User: The target is an (S)-ureidoglycine aminohydrolase cupin domain-containing protein from Pseudomonadota.

Target sequence: MKVQKISRSVDTDLPEDRGTAGLPGTGRARVSGRQVVIPGSEAFDTGVFECTRGTYRRGVKEAEVMHFLAGAGTFAPDGEEAIEFGAGDALFFAANTEGLWDVRETMRKVYVIF

Starting antibody Fv, numbered sequentially along each chain: VH: QVQLQESGPGLVKPSETLSLTCTVSGFEISEYDGHWVRQAPGKGLEWLGVIYQIESLSYNTPFTSRLTISVDTSKNQFSLKLSSVTAADTAVYYCARDDMSDDEHWGQGTLVTVSS VL: EIVLTQSPDFQSVTPKEKVTITCRASQSVGNKLHWYQQKPDQSPKLLIKHASELVSGIPSRFSGSGSGTDFTLTINSLEAEDAATYYCQQNYRRLLTFGQGTKLEIK

Folding the sequences together gives this model.
């Protein structure tokens, strides 16, 4: 099958429960996803990701594009001011970008990791 | 000092689920990739899968229907579940951090035997 | 899937000799080819990353070369402690594979 579709990606159930995220002693954000493997382009990682309310550190080891379908929060790159995100926003990351995620409302995104 | 340590039952009955946990220290698992690799006695290394900084997963093709990898970043842990095991799943299981721009780190490995 | 085929599978070697191990990939992996050493009852240890970059702390008698599909690990002047199994590993396209291994023993 050459074209793959996730109908209503903003609110469909995501089957891949990945556990929880959070700083020690903080609330536990649940993380889940659905990876889409594109035949012939397996070097790129694409899919849908969801994270409930919480605060955690994550780096972007590879370059990444995120398009937010839902949610609200901030990403604070180390040494830089926090960036607000919400539904409809897109963020474009250079490789090796590290920082603090503060998800205030359950967020869902389509992502591409190069 | 970076360390990874596998833990879990060393004996699992056929058809049951193999469960292992990797506890890490000296780094935050949410910032790195977590890998599982196994080695059957007398055989070579076999990559099972990875969780990419909590955001996505990749599994080696033969395992896609049986393998689950997950994280608990508040405990700095990531875990492996392999369902419907047989004797062919007897192996030493390693967890590893794969950061090809920095030092790569492996746990010491834990033997899991699948036997009645 | 990218298959890595090593040669030889096994070699019995004399100390001080030069040893060459090859790894051939079924399709190009660029420089995303890495070499590991594994001694009995130990975890694998990274020797060479990105085909030719010697990892800090690894003796300079180890070297790597190649790109694309054909890669070589060389041990210049073998020492007794180098008796081990050697694996190549690729991480091109995020589905990792290992070669089948090359076991070196001392004569």
């Amino acid at each position: 099958m050459k074209v793959q579709k996730i109908s209503r990606s903003v609110d469909t159930d995501l089957p891949e429960d990945r556990g929880t995220a959070g700083l020690p002693g903080t609330g536990r954000a649940r993380v889940s996803g659905r990876q889409v493997v594109i035949p012939g382009s397996e070097a790129f990682d694409t899919g849908v990701f969801e994270c409930t309310r919480g605060t955690y550190r994550r780096g972007v080891k590879e370059a990444e594009v995120m398009h937010f379908l839902a949610g609200a929060g901030t990403f604070a790159p180390d040494g830089e001011e926090a960036i607000e995100f919400g539904a409809g926003d897109a963020l474009f990351f250079a490789a090796n970008t590290e920082g603090l995620w503060d998800v205030r409302e359950t967020m869902r995104k389509v992502y591409v990791i190069f | 000092q970076v360390q990874l340590q596998e833990s879990g039952p060393g004996l699992v009955k056929p058809s049951e689920t193999l469960s292992l946990t990797c506890t890490v220290s000296g780094f935050e698992i949410s910032e790195y990739d977590g890998h599982w690799v196994r080695q059957a006695p007398g055989k070579g290394l076999e990559w099972l899968g990875v969780i990419y900084q909590i955001e996505s997963l990749s599994y080696n093709t033969p395992f896609t229907s049986r393998l689950t990898i997950s994280v608990d970043t508040s405990k700095n842990q990531f875990s492996l579940k392999l369902s419907s095991v047989t004797a062919a799943d007897t192996a030493v299981y390693y967890c590893a951090r794969d950061d090809m721009s920095d030092d790569e780190h492996w746990g010491q490995g834990t033997l899991v035997t699948v036997s009645s | 899937e990218i298959v890595l085929t090593q040669s030889p599978d096994f070699q019995s070697v004399t100390p001080k000799e030069k040893v060459t191990i090859t790894c051939r990939a079924s399709q190009s992996v660029g420089n995303k080819l890495h070499w590991y050493q594994q001694k009995p009852d130990q975890s694998p240890k990274l020797l060479i990353k990105h085909a030719s970059e010697l990892v800090s702390g690894i003796p300079s008698r180890f070297s790597g070369s190649g790109s694309g599909t054909d890669f070589t690990l060389t041990i210049n002047s073998l020492e007794a402690e180098d008796a081990a199994t050697y694996y190549c590993q690729q991480n091109y396209r995020r589905l990792l594979t290992f070669g089948q291994g090359t076991k070196l023993e001392i004569k």

Expert: Every structure and binding outcome here is a computed prediction, not a measurement.

User: Does heavy-chain E55G give better affinity than the starting design has?

Expert: No, predicted affinity is far poorer. In CDR-H2, E55 forms salt bridges with target R58 and K109 and rests against F49 and Y111. The mutant cannot be placed reliably, perhaps because glycine removes that side chain and loosens the loop.

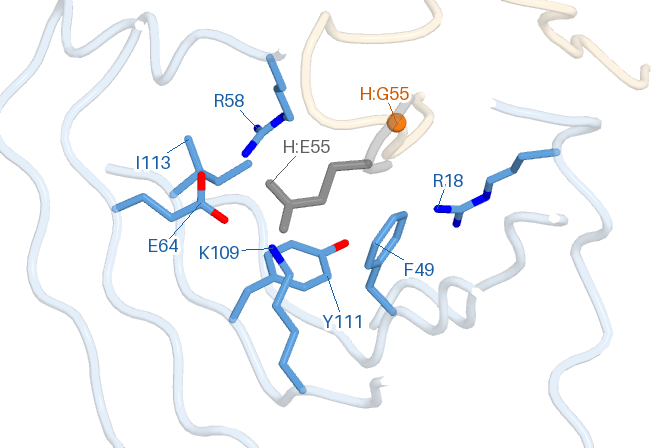
Heavy-chain E55G overlaid on the earlier pose near target F49, R58 and K109, with old side chains gray, new ones orange and target residues blue. Dashes in these pictures mark polar contacts in a single prediction; the description keeps to bonds found in a majority of the models.

User: Do heavy-chain D33W and D99Y together reduce affinity?

Expert: No, predicted affinity seems steady, so the starting design stays. Heavy-chain D33 gives up its salt bridge to target K61, while Y99 lies against that lysine, which D99 only grazed. The loss and gain may offset each other.

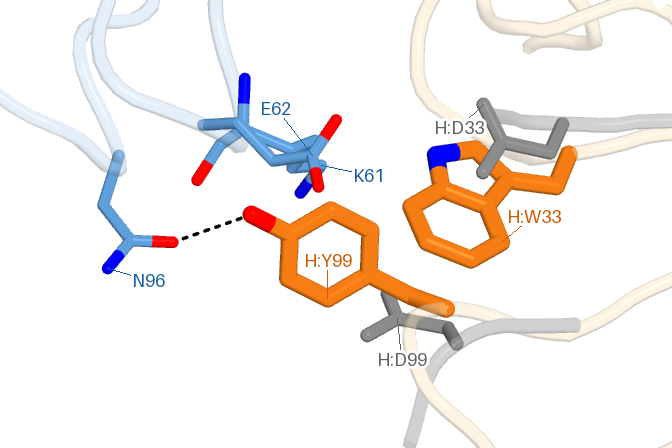
Heavy-chain D33W and D99Y near target K61, E62 and N96.

User: How do heavy-chain G34L and E55R rate for affinity: positive, negative or null?

Expert: Positive, the prediction suggests, and both carry forward. Heavy-chain position 34 has no consistent target contact before or after. As the pose shifts, R55 loses the glutamate's salt bridges and sits near positively charged target R58, but keeps contact with F49 and reaches I113. Its long side chain may suit that hydrophobic patch, though this pair cannot separate the mutations' effects.

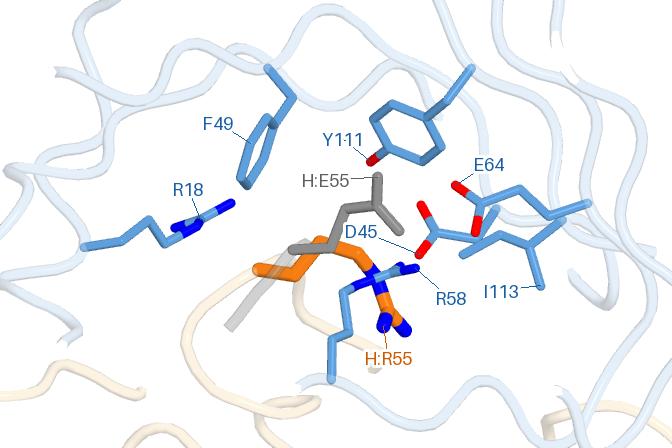
Heavy-chain E55R near target F49, R58 and I113.

User: Can heavy-chain I54F be regarded as beneficial for binding?

Expert: No, it is predicted to be detrimental relative to the best design so far. I54 nestles against target R18, T20, A21 and V31. Phenylalanine trades R18 and T20 for F49 and Y56, and heavy-chain E28 loses its salt bridge to target R28. The ring may be too bulky here.

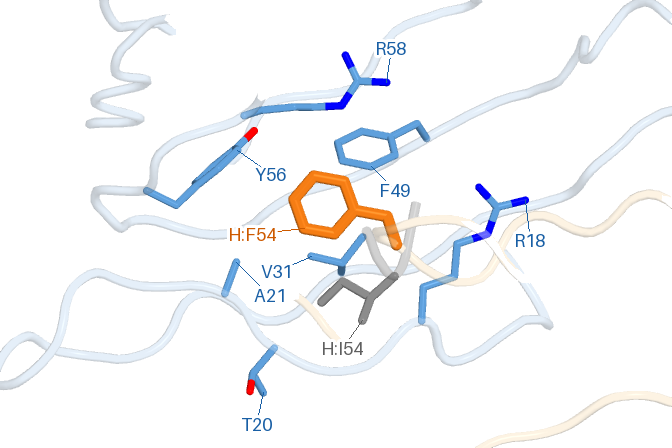
Heavy-chain I54F near target A21, V31, F49 and Y56.

User: Do heavy-chain S56M and light-chain R93I improve on the best design so far?

Expert: No, computed affinity is far poorer. Heavy-chain S56 hydrogen-bonds to target D45, and light-chain R93 leans on target A43. The mutant has no dependable pose. Losing the serine hydroxyl could matter, but either mutation may be responsible.

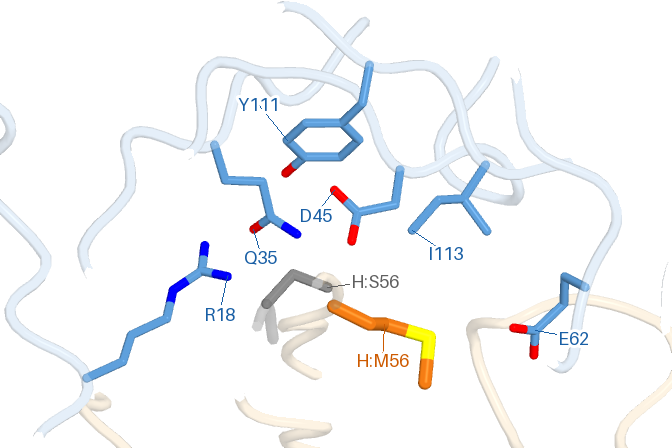
Heavy-chain S56M near target Q35 and D45.

User: Do heavy-chain E31D and R55K reduce affinity?

Expert: Yes, modelled affinity seems to decrease. Heavy-chain E31 only brushes target L23 and R57, and the shorter aspartate makes no lasting contact. K55 keeps target F49 and gains a hydrogen bond to the G59 backbone, but loses I113. Charge alone may not replace arginine, although the paired mutation leaves that uncertain.

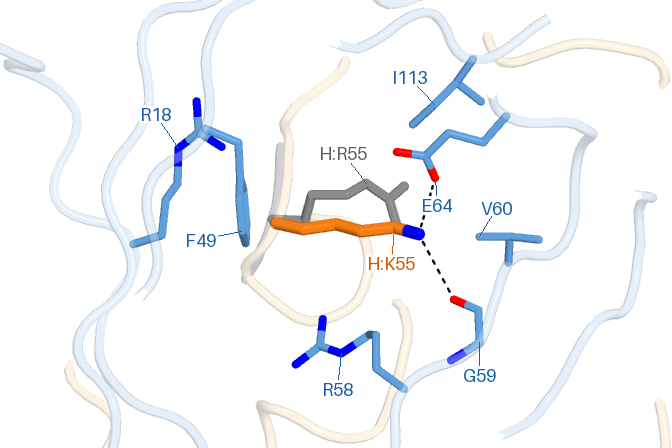
Heavy-chain R55K near target F49, G59 and I113.

User: Is light-chain L95V positive, negative or null for affinity?

Expert: Most likely positive, by prediction, and it is kept. In CDR-L3, L95 touches target E42, whereas the smaller valine has no regular partner. Elsewhere, heavy-chain R55 gains contact with target Y111 and heavy-chain M100 with target G59, so the benefit may be indirect.

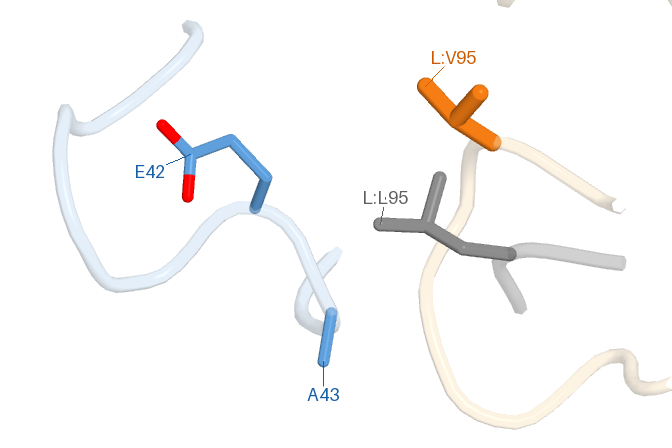
Light-chain L95V near target E42 and A43.

User: On this new background, is heavy-chain I54F beneficial?

Expert: No, it is predicted to be strongly detrimental. Isoleucine sits against target R18 and V31, while the mutant finds no convincing placement. This again suggests too little room for a ring.

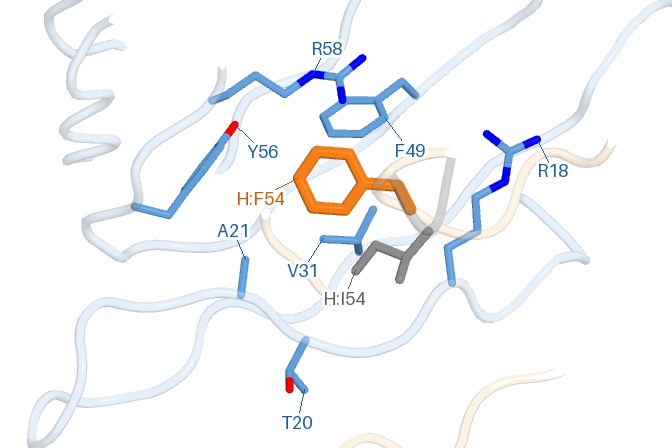
Heavy-chain I54F near target R18 and V31.

User: Do heavy-chain Q53E and R55I give better affinity?

Expert: No, expected affinity is far poorer. Heavy-chain Q53 hydrogen-bonds to the backbone of target G59, and R55 now has a salt bridge with target D45. Isoleucine cannot form that bridge, but the mutant's pose is too uncertain to show which mutation matters.

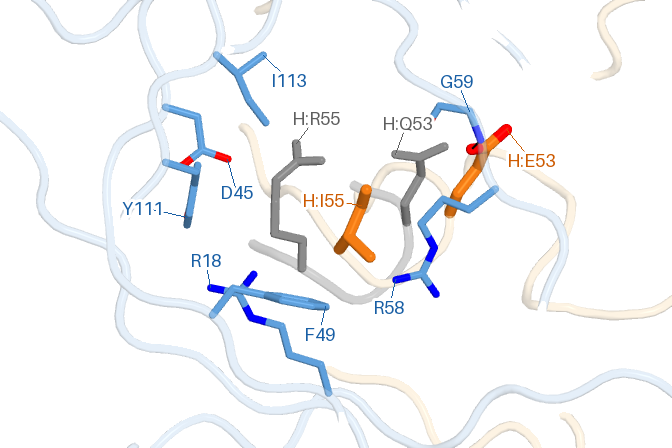
Heavy-chain Q53E and R55I near target D45, F49 and G59.

User: Does heavy-chain Q53H reduce affinity?

Expert: Yes, predicted affinity seems to fall sharply. Q53 hydrogen-bonds to target R58 through its backbone and to G59 through its side chain. No reliable pose emerges with histidine, whose ring may fail to reproduce the flexible amide's geometry.

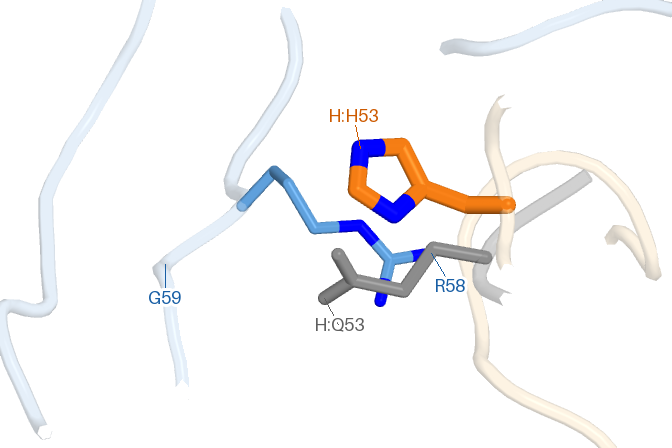
Heavy-chain Q53H near target R58 and G59.

User: How do heavy-chain S56I and L57T rate for affinity?

Expert: Strongly negative, according to the prediction. Heavy-chain S56 contacts target Q35 and D45, and the backbone of heavy-chain L57 hydrogen-bonds to Q35. The mutant's placement is unresolved. Both replacements branch close to the backbone and may distort this stretch, and isoleucine lacks the hydroxyl for target D45.

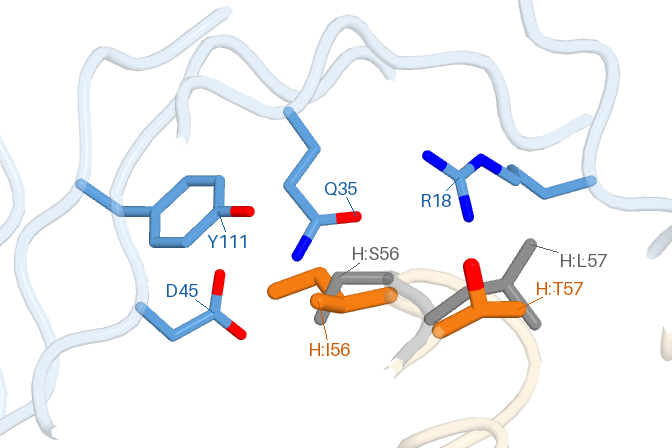
Heavy-chain S56I and L57T overlaid on the earlier pose near target Q35 and D45.

User: Can heavy-chain L57R alone be regarded as beneficial?

Expert: No, it is predicted to be highly detrimental, with no trustworthy pose. Arginine could in principle keep leucine's backbone hydrogen bond to target Q35, so the contacts do not explain the loss.

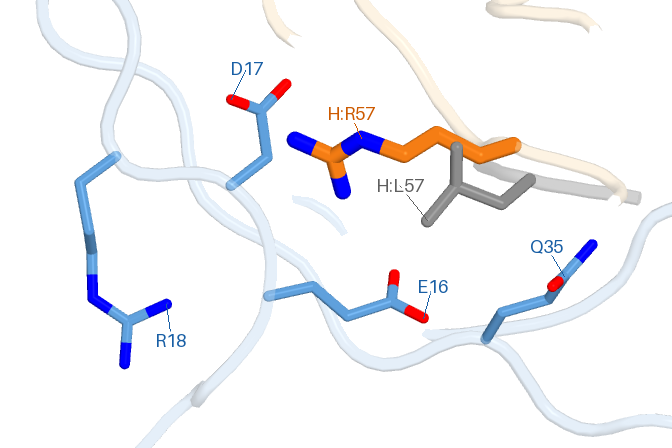
Heavy-chain L57R near target E16, D17, R18 and Q35.

User: Does light-chain Y92F give better affinity than the best design so far?

Expert: Yes, computed affinity is better, and the mutation carries forward. Tyrosine just skims target A43, and phenylalanine, lacking the hydroxyl, makes no persistent contact. The contacts offer no clear reason for the gain.

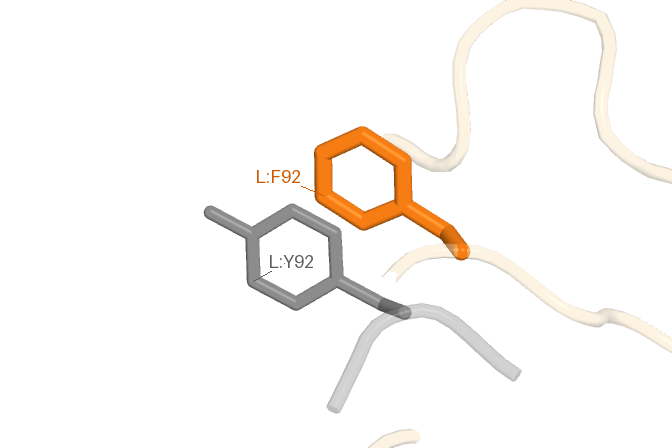
Light-chain Y92F, with no target residue close enough to draw.

User: Do heavy-chain E31Y and E104M reduce affinity?

Expert: No, predicted affinity seems to increase, and both are kept. In CDR-H1, Y31 retains contact with target R57 and adds a hydrogen bond to the G22 backbone. Heavy-chain position 104 has no stable contact either way. Target K61 also switches its salt bridge from heavy-chain D33 to D102. Tyrosine's reach may help, but neither mutation is tested alone.

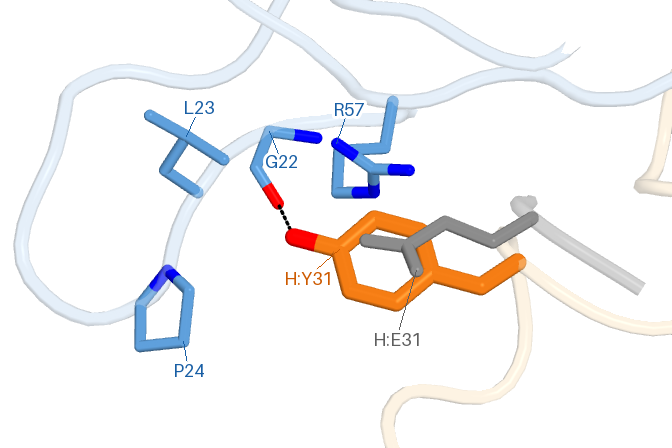
Heavy-chain E31Y near target G22 and R57.

User: Is heavy-chain R55E positive, negative or null?

Expert: Negative, most likely, for modelled affinity. Glutamate regains salt bridges with target R58 and K109, but loses D45 and I113 and sits near negatively charged E64. This reversal isolates the preference for arginine, which may reflect its combination of charge pairing and hydrophobic contact.

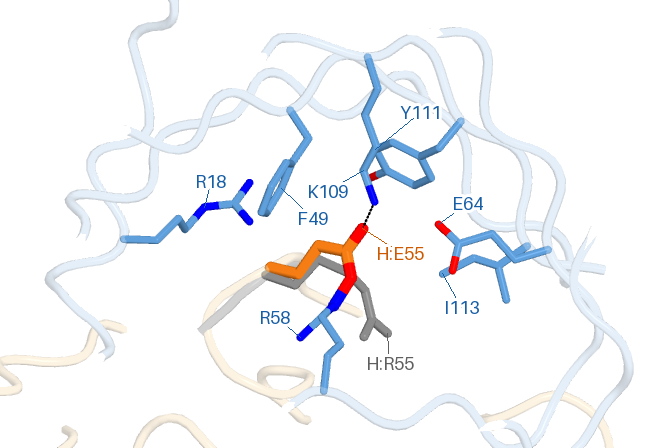
Heavy-chain R55E near target R58, E64, K109 and I113.

User: Is heavy-chain E28Y beneficial for engaging the target?

Expert: No, it is predicted to be inconsequential and is not kept. A salt bridge with target R28 gives way to a hydrogen bond to the T20 backbone and contact with A21, apparently an even trade.

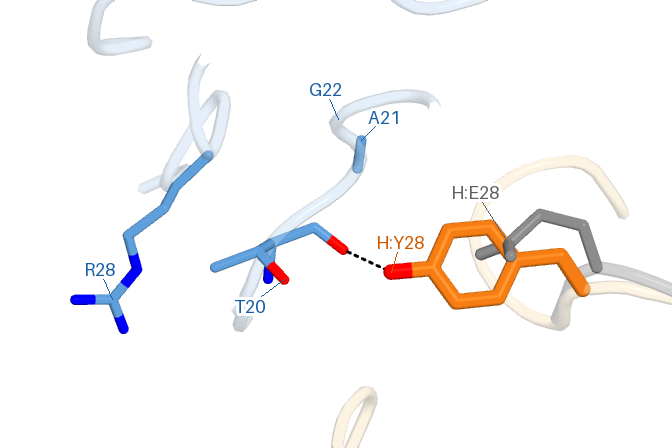
Heavy-chain E28Y near target T20, A21 and R28.

User: Does heavy-chain Q53E alone give better affinity?

Expert: No, predicted affinity is far poorer. Glutamate gains a salt bridge with target R58 but loses the hydrogen bond to the G59 backbone, and neighboring contacts rearrange. Unlike glutamine, it cannot donate a hydrogen bond from its side chain, which may explain the loss.

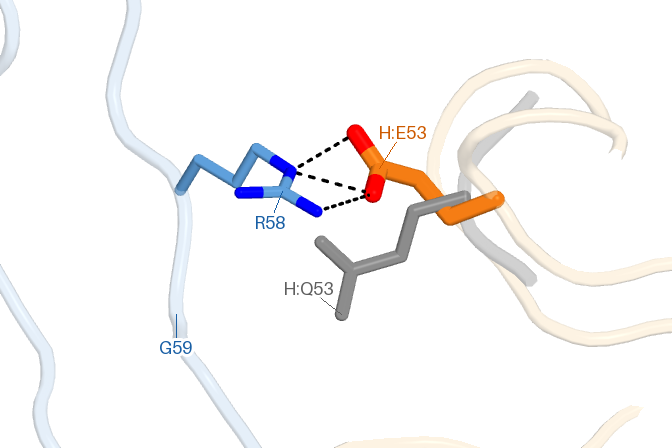
Heavy-chain Q53E near target R58 and G59.

User: Which design is best overall, and what does this target want?

Expert: The best carries heavy-chain E31Y, G34L, E55R and E104M with light-chain Y92F and L95V. It is predicted to bind far better than the start, with a confidently modelled interface.

Final design: VH: QVQLQESGPGLVKPSETLSLTCTVSGFEISYYDLHWVRQAPGKGLEWLGVIYQIRSLSYNTPFTSRLTISVDTSKNQFSLKLSSVTAADTAVYYCARDDMSDDMHWGQGTLVTVSS VL: EIVLTQSPDFQSVTPKEKVTITCRASQSVGNKLHWYQQKPDQSPKLLIKHASELVSGIPSRFSGSGSGTDFTLTINSLEAEDAATYYCQQNFRRVLTFGQGTKLEIK

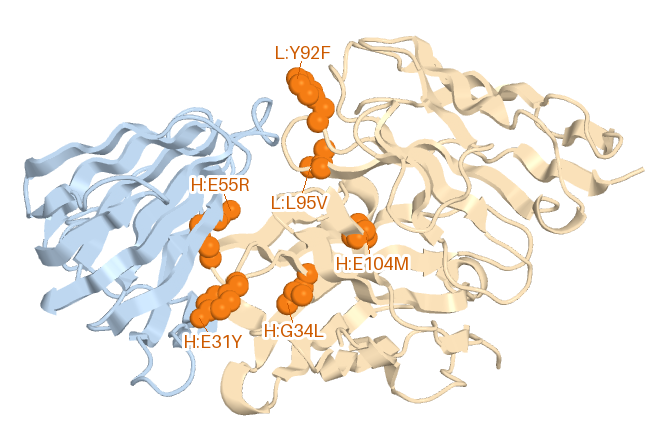
The final complex, with the target pale blue, the binder pale orange and mutated side chains as orange spheres.

The predictions favor an interface centered on heavy-chain CDR-H2: glutamine at 53 for the target G59 backbone, compact isoleucine at 54 against target R18 and V31, arginine at 55 for target D45, F49 and I113, and leucine at 57. Small, polar serine appears to suit 56, though it is only changed in paired mutations.

Around that center, heavy-chain Y31 spans target G22 and R57, acidic heavy-chain D98 and D102 pair with target K61, and heavy-chain M100 lies across target G59 to K61. Light-chain R94 contacts target A43, D45 and E62, while slightly smaller, nonpolar side chains are favored at light-chain 92 and 95.

In the heavy chain, the predictions argue against glutamate or histidine at 53, phenylalanine at 54, glycine or glutamate at 55, and arginine at 57, even where a substitution offers a new salt bridge.